# Mutating a nanobody against the CRISPR-associated protein Cse2/CasB

The target was the type I-E CRISPR-associated protein Cse2/CasB from Alphaproteobacteria: MPSSQQADNPGVIALRAAGEIGRLGTGELAELRRARVLAEIPAYWRVTVRAGVPETEDWQAILRIFSILTPRGAPEERKPLHDKARPWGAVLCDGGDLGWRAEGETPKPRLLSEARLAQLLAARGAMRRTLMIRAARMLAATRNPGDGVNVAQIAWSLIAPDRPEIIARDYYHRLDRPTRTVNEETPANG

The starting nanobody, numbered sequentially along its chain, was: EVQLVESGGGLVQPGGSLRLSCAASGRLSDYKFIGWFRQAPGQEREFVALILMASSKTDYSDSAKGRFTISRDNAKNTVYLQMNSLKPEDTGVYFCAARARSNRNGYYWGQGTQVTVSS

Folding the sequences together gives this model.
Amino acid sequence: MPSSQQADNPGVIALRAAGEIGRLGTGELAELRRARVLAEIPAYWRVTVRAGVPETEDWQAILRIFSILTPRGAPEERKPLHDKARPWGAVLCDGGDLGWRAEGETPKPRLLSEARLAQLLAARGAMRRTLMIRAARMLAATRNPGDGVNVAQIAWSLIAPDRPEIIARDYYHRLDRPTRTVNEETPANG
Amino acid sequence: EVQLVESGGGLVQPGGSLRLSCAASGRLSDYKFIGWFRQAPGQEREFVALILMASSKTDYSDSAKGRFTISRDNAKNTVYLQMNSLKPEDTGVYFCAARARSNRNGYYWGQGTQVTVSS
């Protein structure tokens, strides 16, 4: 075995890490959620070794976000956190609410305002990690437990922050597509 | 530079005991954690136990709880895995793994020691 472990693709590492965190017992998950320093929690090291997670501040923030977003409850009852059909940008708009929309012109607040989104996407380093964690806490407070999110995009947002257009595109795509039209079928007719 | 040498493996009957040793280079305080993983043929390497060097907090897999104990001897720079009530499903190569406190990235692994529990 080499003396250092390196995975090439942050998305693959993220999927593994989200899976490992999802299999933690309720006590272990609670410890990760409230820890001031993740490295003081033994389960953190079990996750990092199993998933091949690099020891960087960005990855510590990513694992904290996954711990915040992983549903409470017994691991056998949890739905997987990762859902490729729920882009990070979209959930920053709709707060994880698939039924989110401004029906009848009574708009619900977005999870992040456009100004807050711009602030997040421009931020780098410690500030970006702080704003990403804050967004995760806001998301966890508003979404249904068990609704997923694309965890690879969360990881990429911290590892490669210079690609903000993907998040912005998904955010505005969601903003422009109200859920109301999903419930109204248009027959192919005939 | 970081070296981990496992020893103490062998052949044992079900219900028996073994003590594995992981001799680490330098001092144990130079590490963030030291732990044990195992691999049966054709299987992925699985977590068994680990101990944090700063706090001595431990973690065990479900299969190890109640049967295995991880411990340390700072004077000998060695971490032990006491394995009691061994079962055939504990058979495999046991690897010591560690993370150094230094700026070096990655995880260090020993060469492994074979444990065989034969009925």

All structures and changes in binding described here were predicted by computer, and none was measured in the laboratory.

1. M53L, in the nanobody's CDR2, left predicted binding about the same. Neither methionine nor leucine kept a steady contact with the target. Framework residues R45 and F95 gained contacts with target P2, to no evident benefit, and the starting design remained the running best.

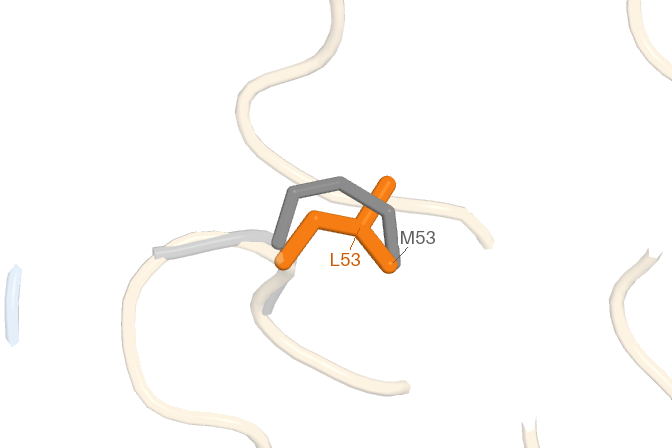
M53L, with no target residue near enough to draw; close-ups show the old side chain in gray, the new one in orange and target residues in blue. Only one of the repeated predictions is pictured each time, with dashes for its possible hydrogen bonds; the description keeps to bonds found in a majority of the models.

2. K32G in CDR1 and R99K in CDR3 together made predicted binding weaker. K32 and R99 had each lain against target W45 and formed a salt bridge with target E55. Glycine removed one side chain, while lysine kept the other's charge with a smaller tip. The complex could not be modelled reliably, and the two effects could not be separated.

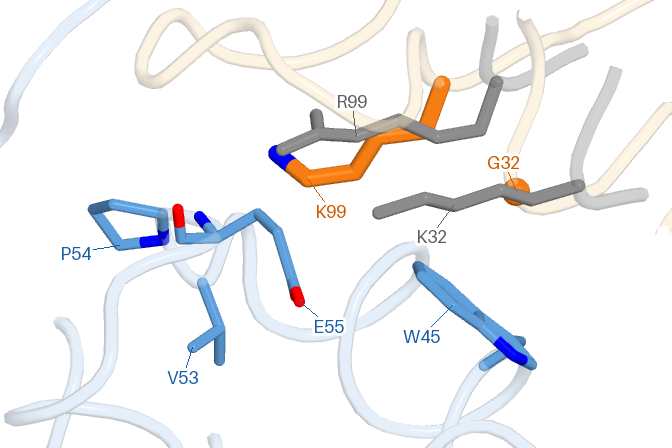
K32G and R99K with target W45, V53, P54 and E55.

3. R99L alone was inferior by the score and gave no dependable structure. Leucine could in principle have touched target W45, but it lacked arginine's reach, charge and hydrogen-bond donors. The site probably needed a long, polar side chain, and R99 stayed.

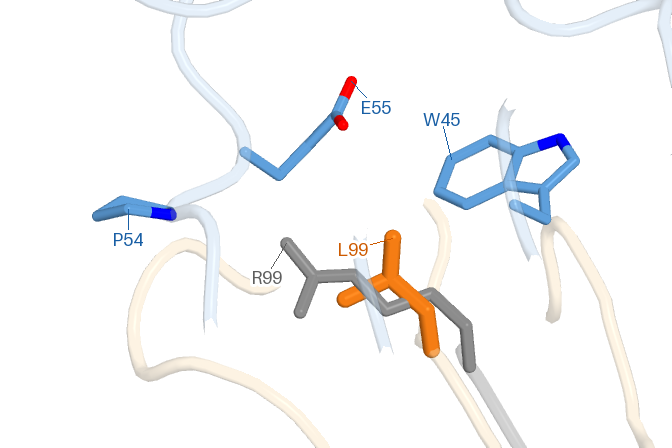
R99L with target W45, P54 and E55.

4. F33S in CDR1 with L52I in CDR2 brought a large predicted loss. F33 had covered target W45 and V49, and L52 had rested on target E40, P42 and W45. Losing an aromatic ring or reshaping the leucine could each have disturbed this largely hydrophobic patch, but the binding position became too uncertain to tell.

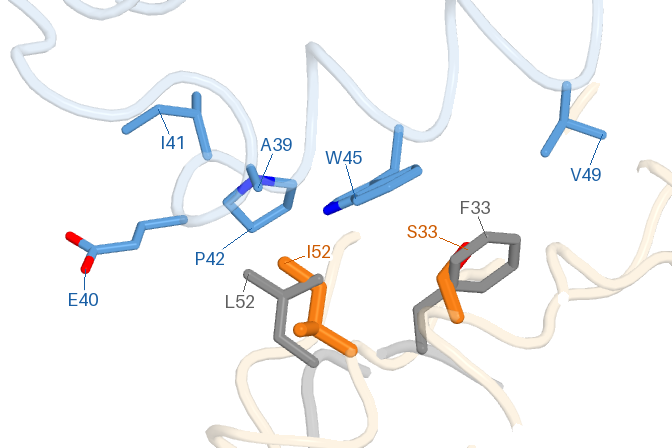
F33S and L52I with target A39, E40, I41, P42, W45 and V49.

5. With L50F, in CDR2, the modelled interaction got weaker. L50 had nestled among target P42, W45 and R46. No reliable arrangement emerged for phenylalanine, whose larger, rigid ring may have crowded a space that leucine already filled.

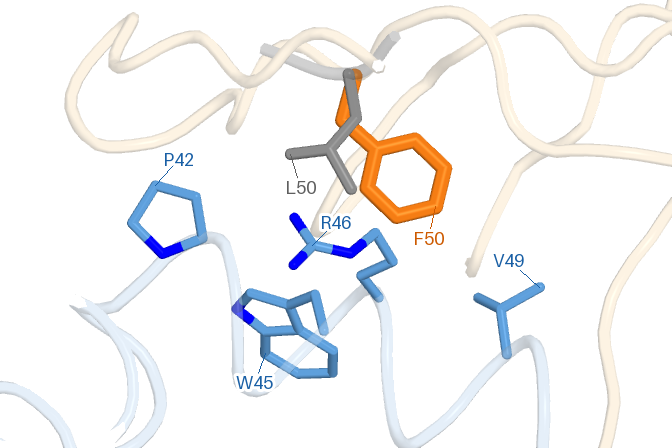
L50F with target P42, W45, R46 and V49.

6. L52V made the nanobody much less likely to bind, by the model, and left its placement uncertain. Valine is shorter than leucine and branches nearer the backbone, so it probably could not span target E40, P42 and W45. Isoleucine shares that early branch, which suggested that L52I might have contributed to the loss in design 4.

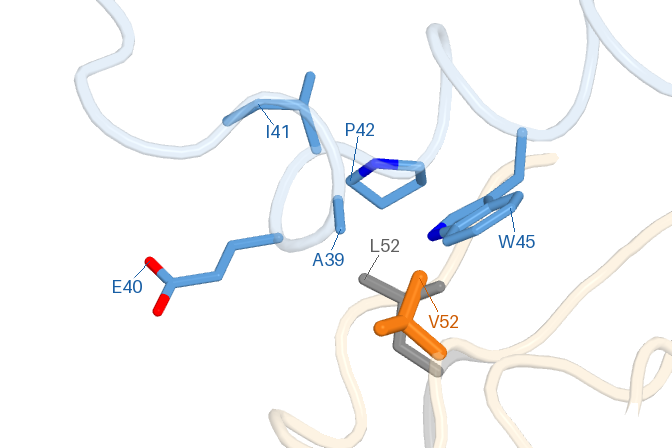
L52V with target A39, E40, I41, P42 and W45.

7. Predicted binding was far weaker with the CDR2 pair T58Y and D59Y. T58 had only grazed target P42. D59 had leaned on that proline and formed a salt bridge with target R46, while lying near the like charge of target E28. Two bulky rings may have been too much for this region, though neither could be singled out and no trustworthy structure resulted.

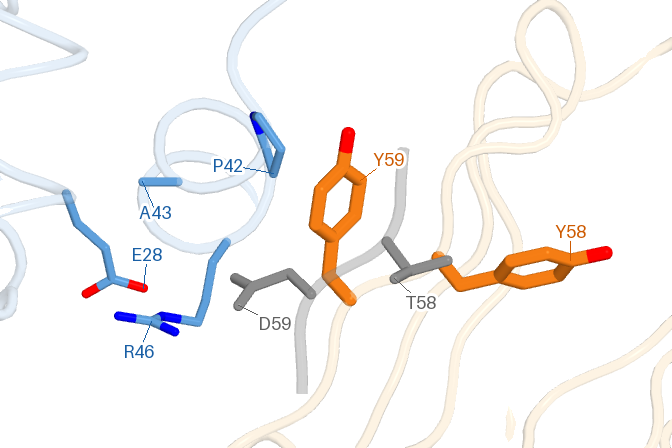
T58Y and D59Y with target E28, P42, A43 and R46.

8. K32R with R104K, in CDR1 and CDR3, produced a predicted gain. R32 preserved the lysine's contacts with target W45 and E55, including the salt bridge. R104 had made no lasting contact, whereas K104 settled against target E55 and formed a backbone-to-backbone hydrogen bond with it. That extra attachment may have helped, but neither mutation was tested alone. Both were carried forward in the new running best.

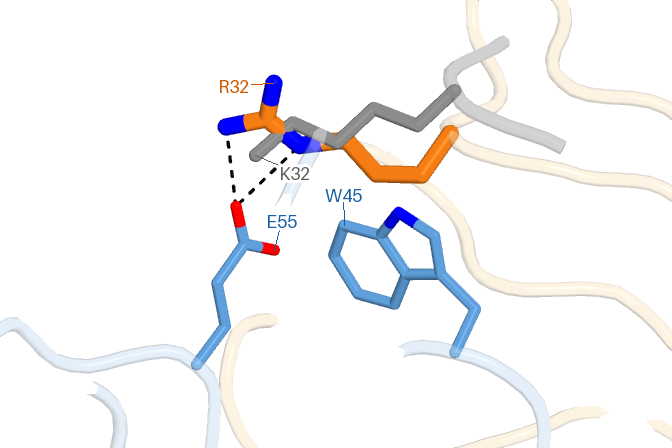
K32R with target W45 and E55.

9. D59L was far inferior to the running best by the score, and its complex was poorly defined. Leucine removed the repulsion with target E28 along with the salt bridge to target R46. It also placed a bulky hydrophobic group beside those charged residues, which was probably unfavorable.

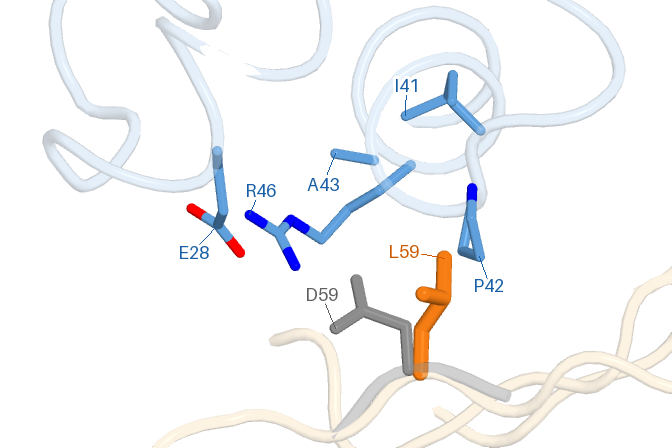
D59L, laid onto the earlier design's pose, with target E28, I41, P42, A43 and R46.

10. The modelled interaction got weaker with R32Y. Tyrosine still touched target W45 and E55 but could not form a salt bridge. Nanobody R99 also lost its bridge to E55, and simply rested against it. Contact alone therefore seemed a poor substitute for a positive charge at position 32, and R32 was retained.

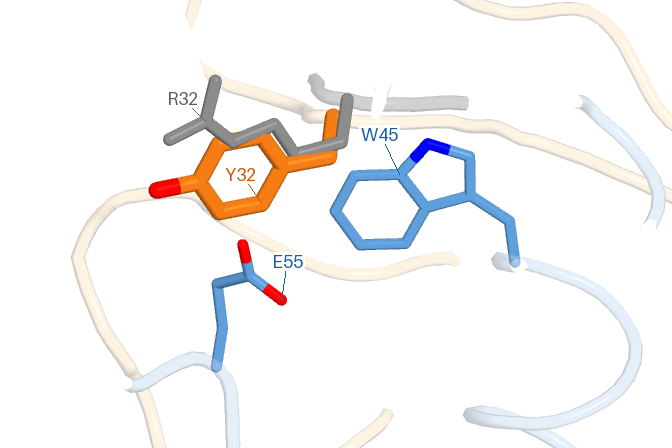
R32Y with target W45 and E55.

11. Y108A, in CDR3, made no appreciable difference to the score. Neither tyrosine nor alanine held a steady contact with the target, so the ring appeared dispensable. Nanobody L50 lost its contact with target R46 at no clear cost. The running best was unchanged.

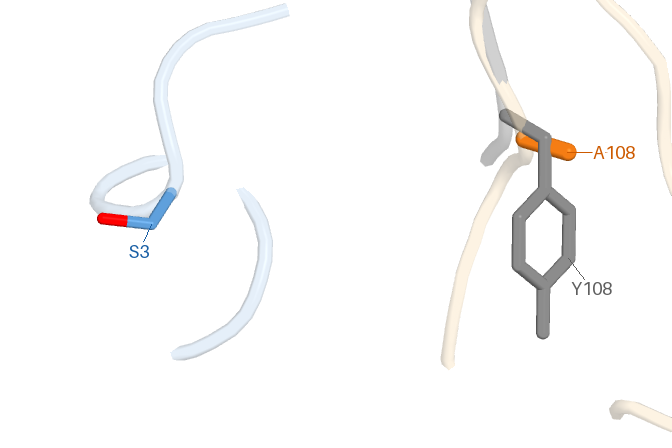
Y108A with target S3.

12. Predicted binding held level with K57L, in CDR2. In the running best, K57 only brushed target E40 and P42, whereas leucine sat more fully on P42. This peripheral position seemed to accept either a charged or a hydrophobic side chain, and the mutation was not kept.

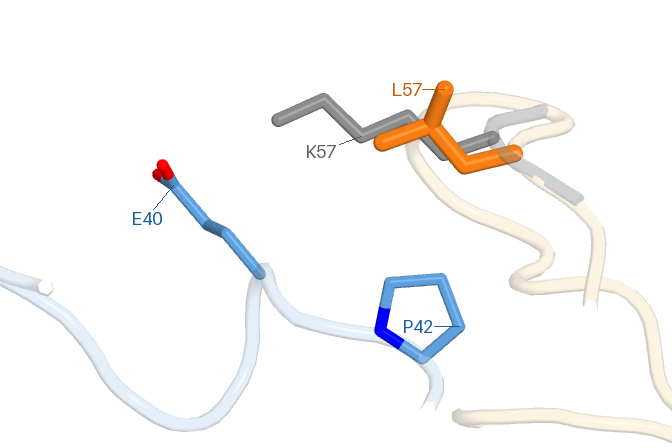
K57L with target E40 and P42.

13. Y107H, in CDR3, made predicted binding stronger. Y107 had touched target T48, V49 and G52, with hydrogen bonds to T48 and to the backbones of T48 and V53. Histidine kept only a hydrogen bond to T48 and the packing on T48 and V49, and nanobody R99 lost its salt bridge to target E55. The smaller ring may have fitted more easily, but the contacts did not explain the gain. This design became the running best.

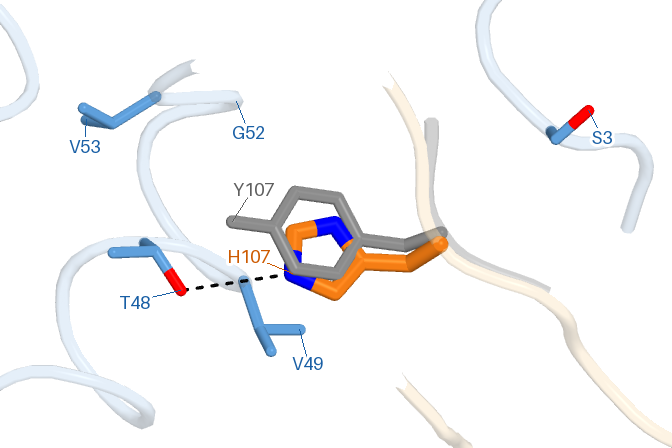
Y107H with target S3, T48, V49, G52 and V53.

14. R32P led to a predicted loss. Proline still touched target W45 but gave up all contact with target E55, and nanobody K104 lost its backbone hydrogen bond to that glutamate. R99 regained its salt bridge to E55, apparently without making up the difference. As with tyrosine, the missing charge was a likely cause, and proline may also have constrained CDR1. The mutation was dropped.

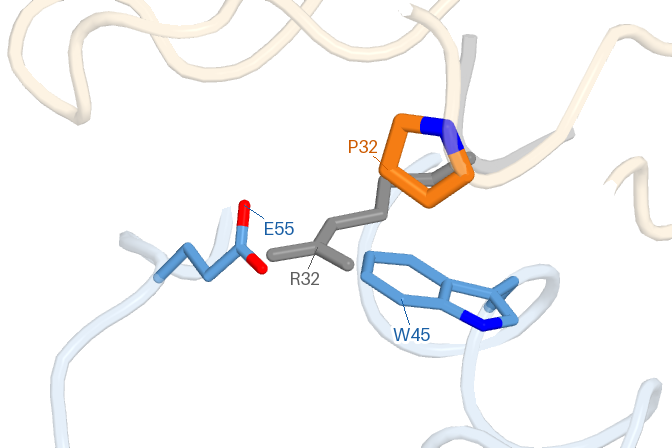
R32P with target W45 and E55.

15. With D59G, the nanobody was more likely to bind, by the model, and this became the running best. Glycine gave up the salt bridge to target R46 and scarcely reached target P42, but it also removed the negative charge near target E28. Leucine had removed that charge too and fared far worse, so the benefit probably depended on relieving the repulsion without putting a hydrophobic side chain in its place.

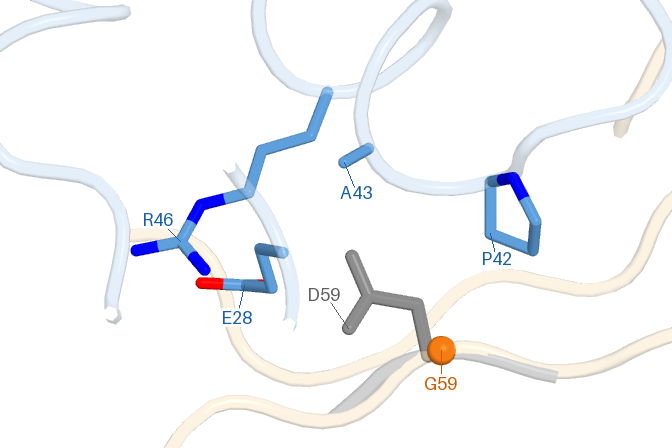
D59G with target E28, P42, A43 and R46.

16. H107D scored about level with the running best, which kept its histidine. Aspartate still touched target V49 but lost both the packing and the hydrogen bond with target T48. Neither an aromatic ring nor that hydrogen bond seemed essential at this position.

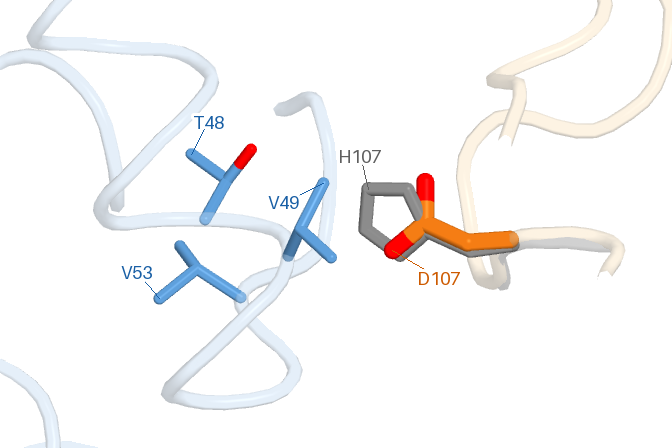
H107D with target T48, V49 and V53.

17. L52N with T58I, both in CDR2, made the modelled interaction much weaker and left no credible binding position. Asparagine put a polar amide where leucine had covered target E40, P42 and W45, while isoleucine enlarged a residue that had hardly met P42. The earlier loss with L52V made position 52 the likelier cause, although the pair was not separated and neither mutation was kept.

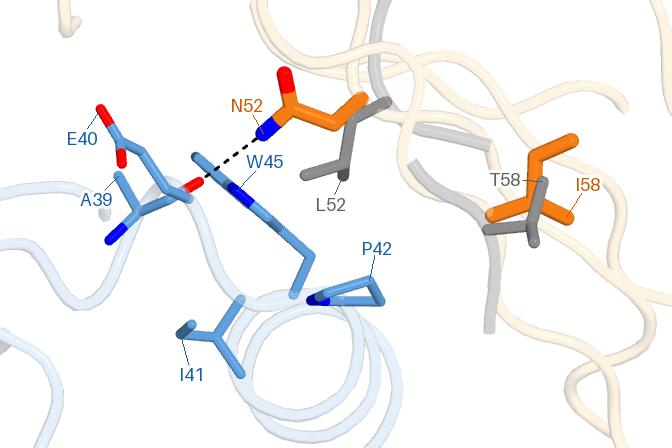
L52N and T58I with target A39, E40, I41, P42 and W45.

The best design overall was design 15, carrying K32R, D59G, R104K and Y107H. Its interface was modelled with confidence, and its predicted binding was far stronger than that of the starting nanobody.

Its sequence was: EVQLVESGGGLVQPGGSLRLSCAASGRLSDYRFIGWFRQAPGQEREFVALILMASSKTGYSDSAKGRFTISRDNAKNTVYLQMNSLKPEDTGVYFCAARARSNKNGHYWGQGTQVTVSS

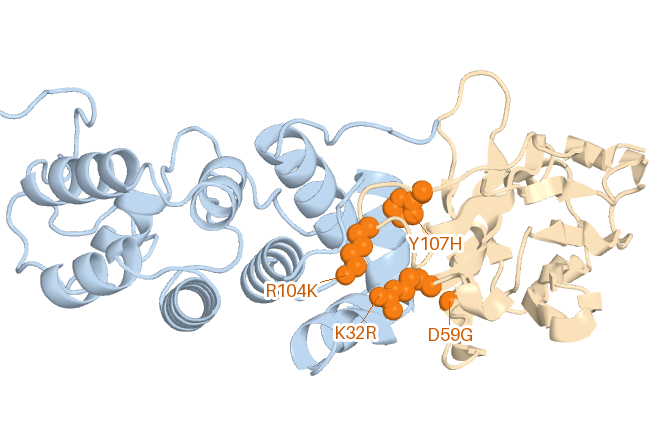
The final complex, with the target in pale blue, the nanobody in pale orange and the side chains that differ from the start as orange spheres.

Taken together, the predictions favored hydrophobic cover for the target's helical surface at P42, W45 and V49, supplied by nanobody F33, L50 and L52. Leucine was preferred to phenylalanine at 50 and to valine at 52. The framework extended the interface, although it was never mutated: F37 and W109 met target V49, F47 met target R46, and E44 formed a salt bridge with target R50.

Near target W45 and E55, the predictions favored long, basic side chains on the nanobody. R32 supplied the salt bridge to E55, R99 lay against W45 and hydrogen-bonded to the backbone of target V53, and K104 held E55 through its backbone. Smaller residues were preferred elsewhere: glycine at 59, near target E28 and R46, and histidine or aspartate at 107, beside target V49. Positions 53, 57 and 108 tolerated the substitutions tried. By the model, the changes to avoid were removing the positive charge at 32 or 99, enlarging L50, shortening L52 and placing a bulky hydrophobic residue at 59.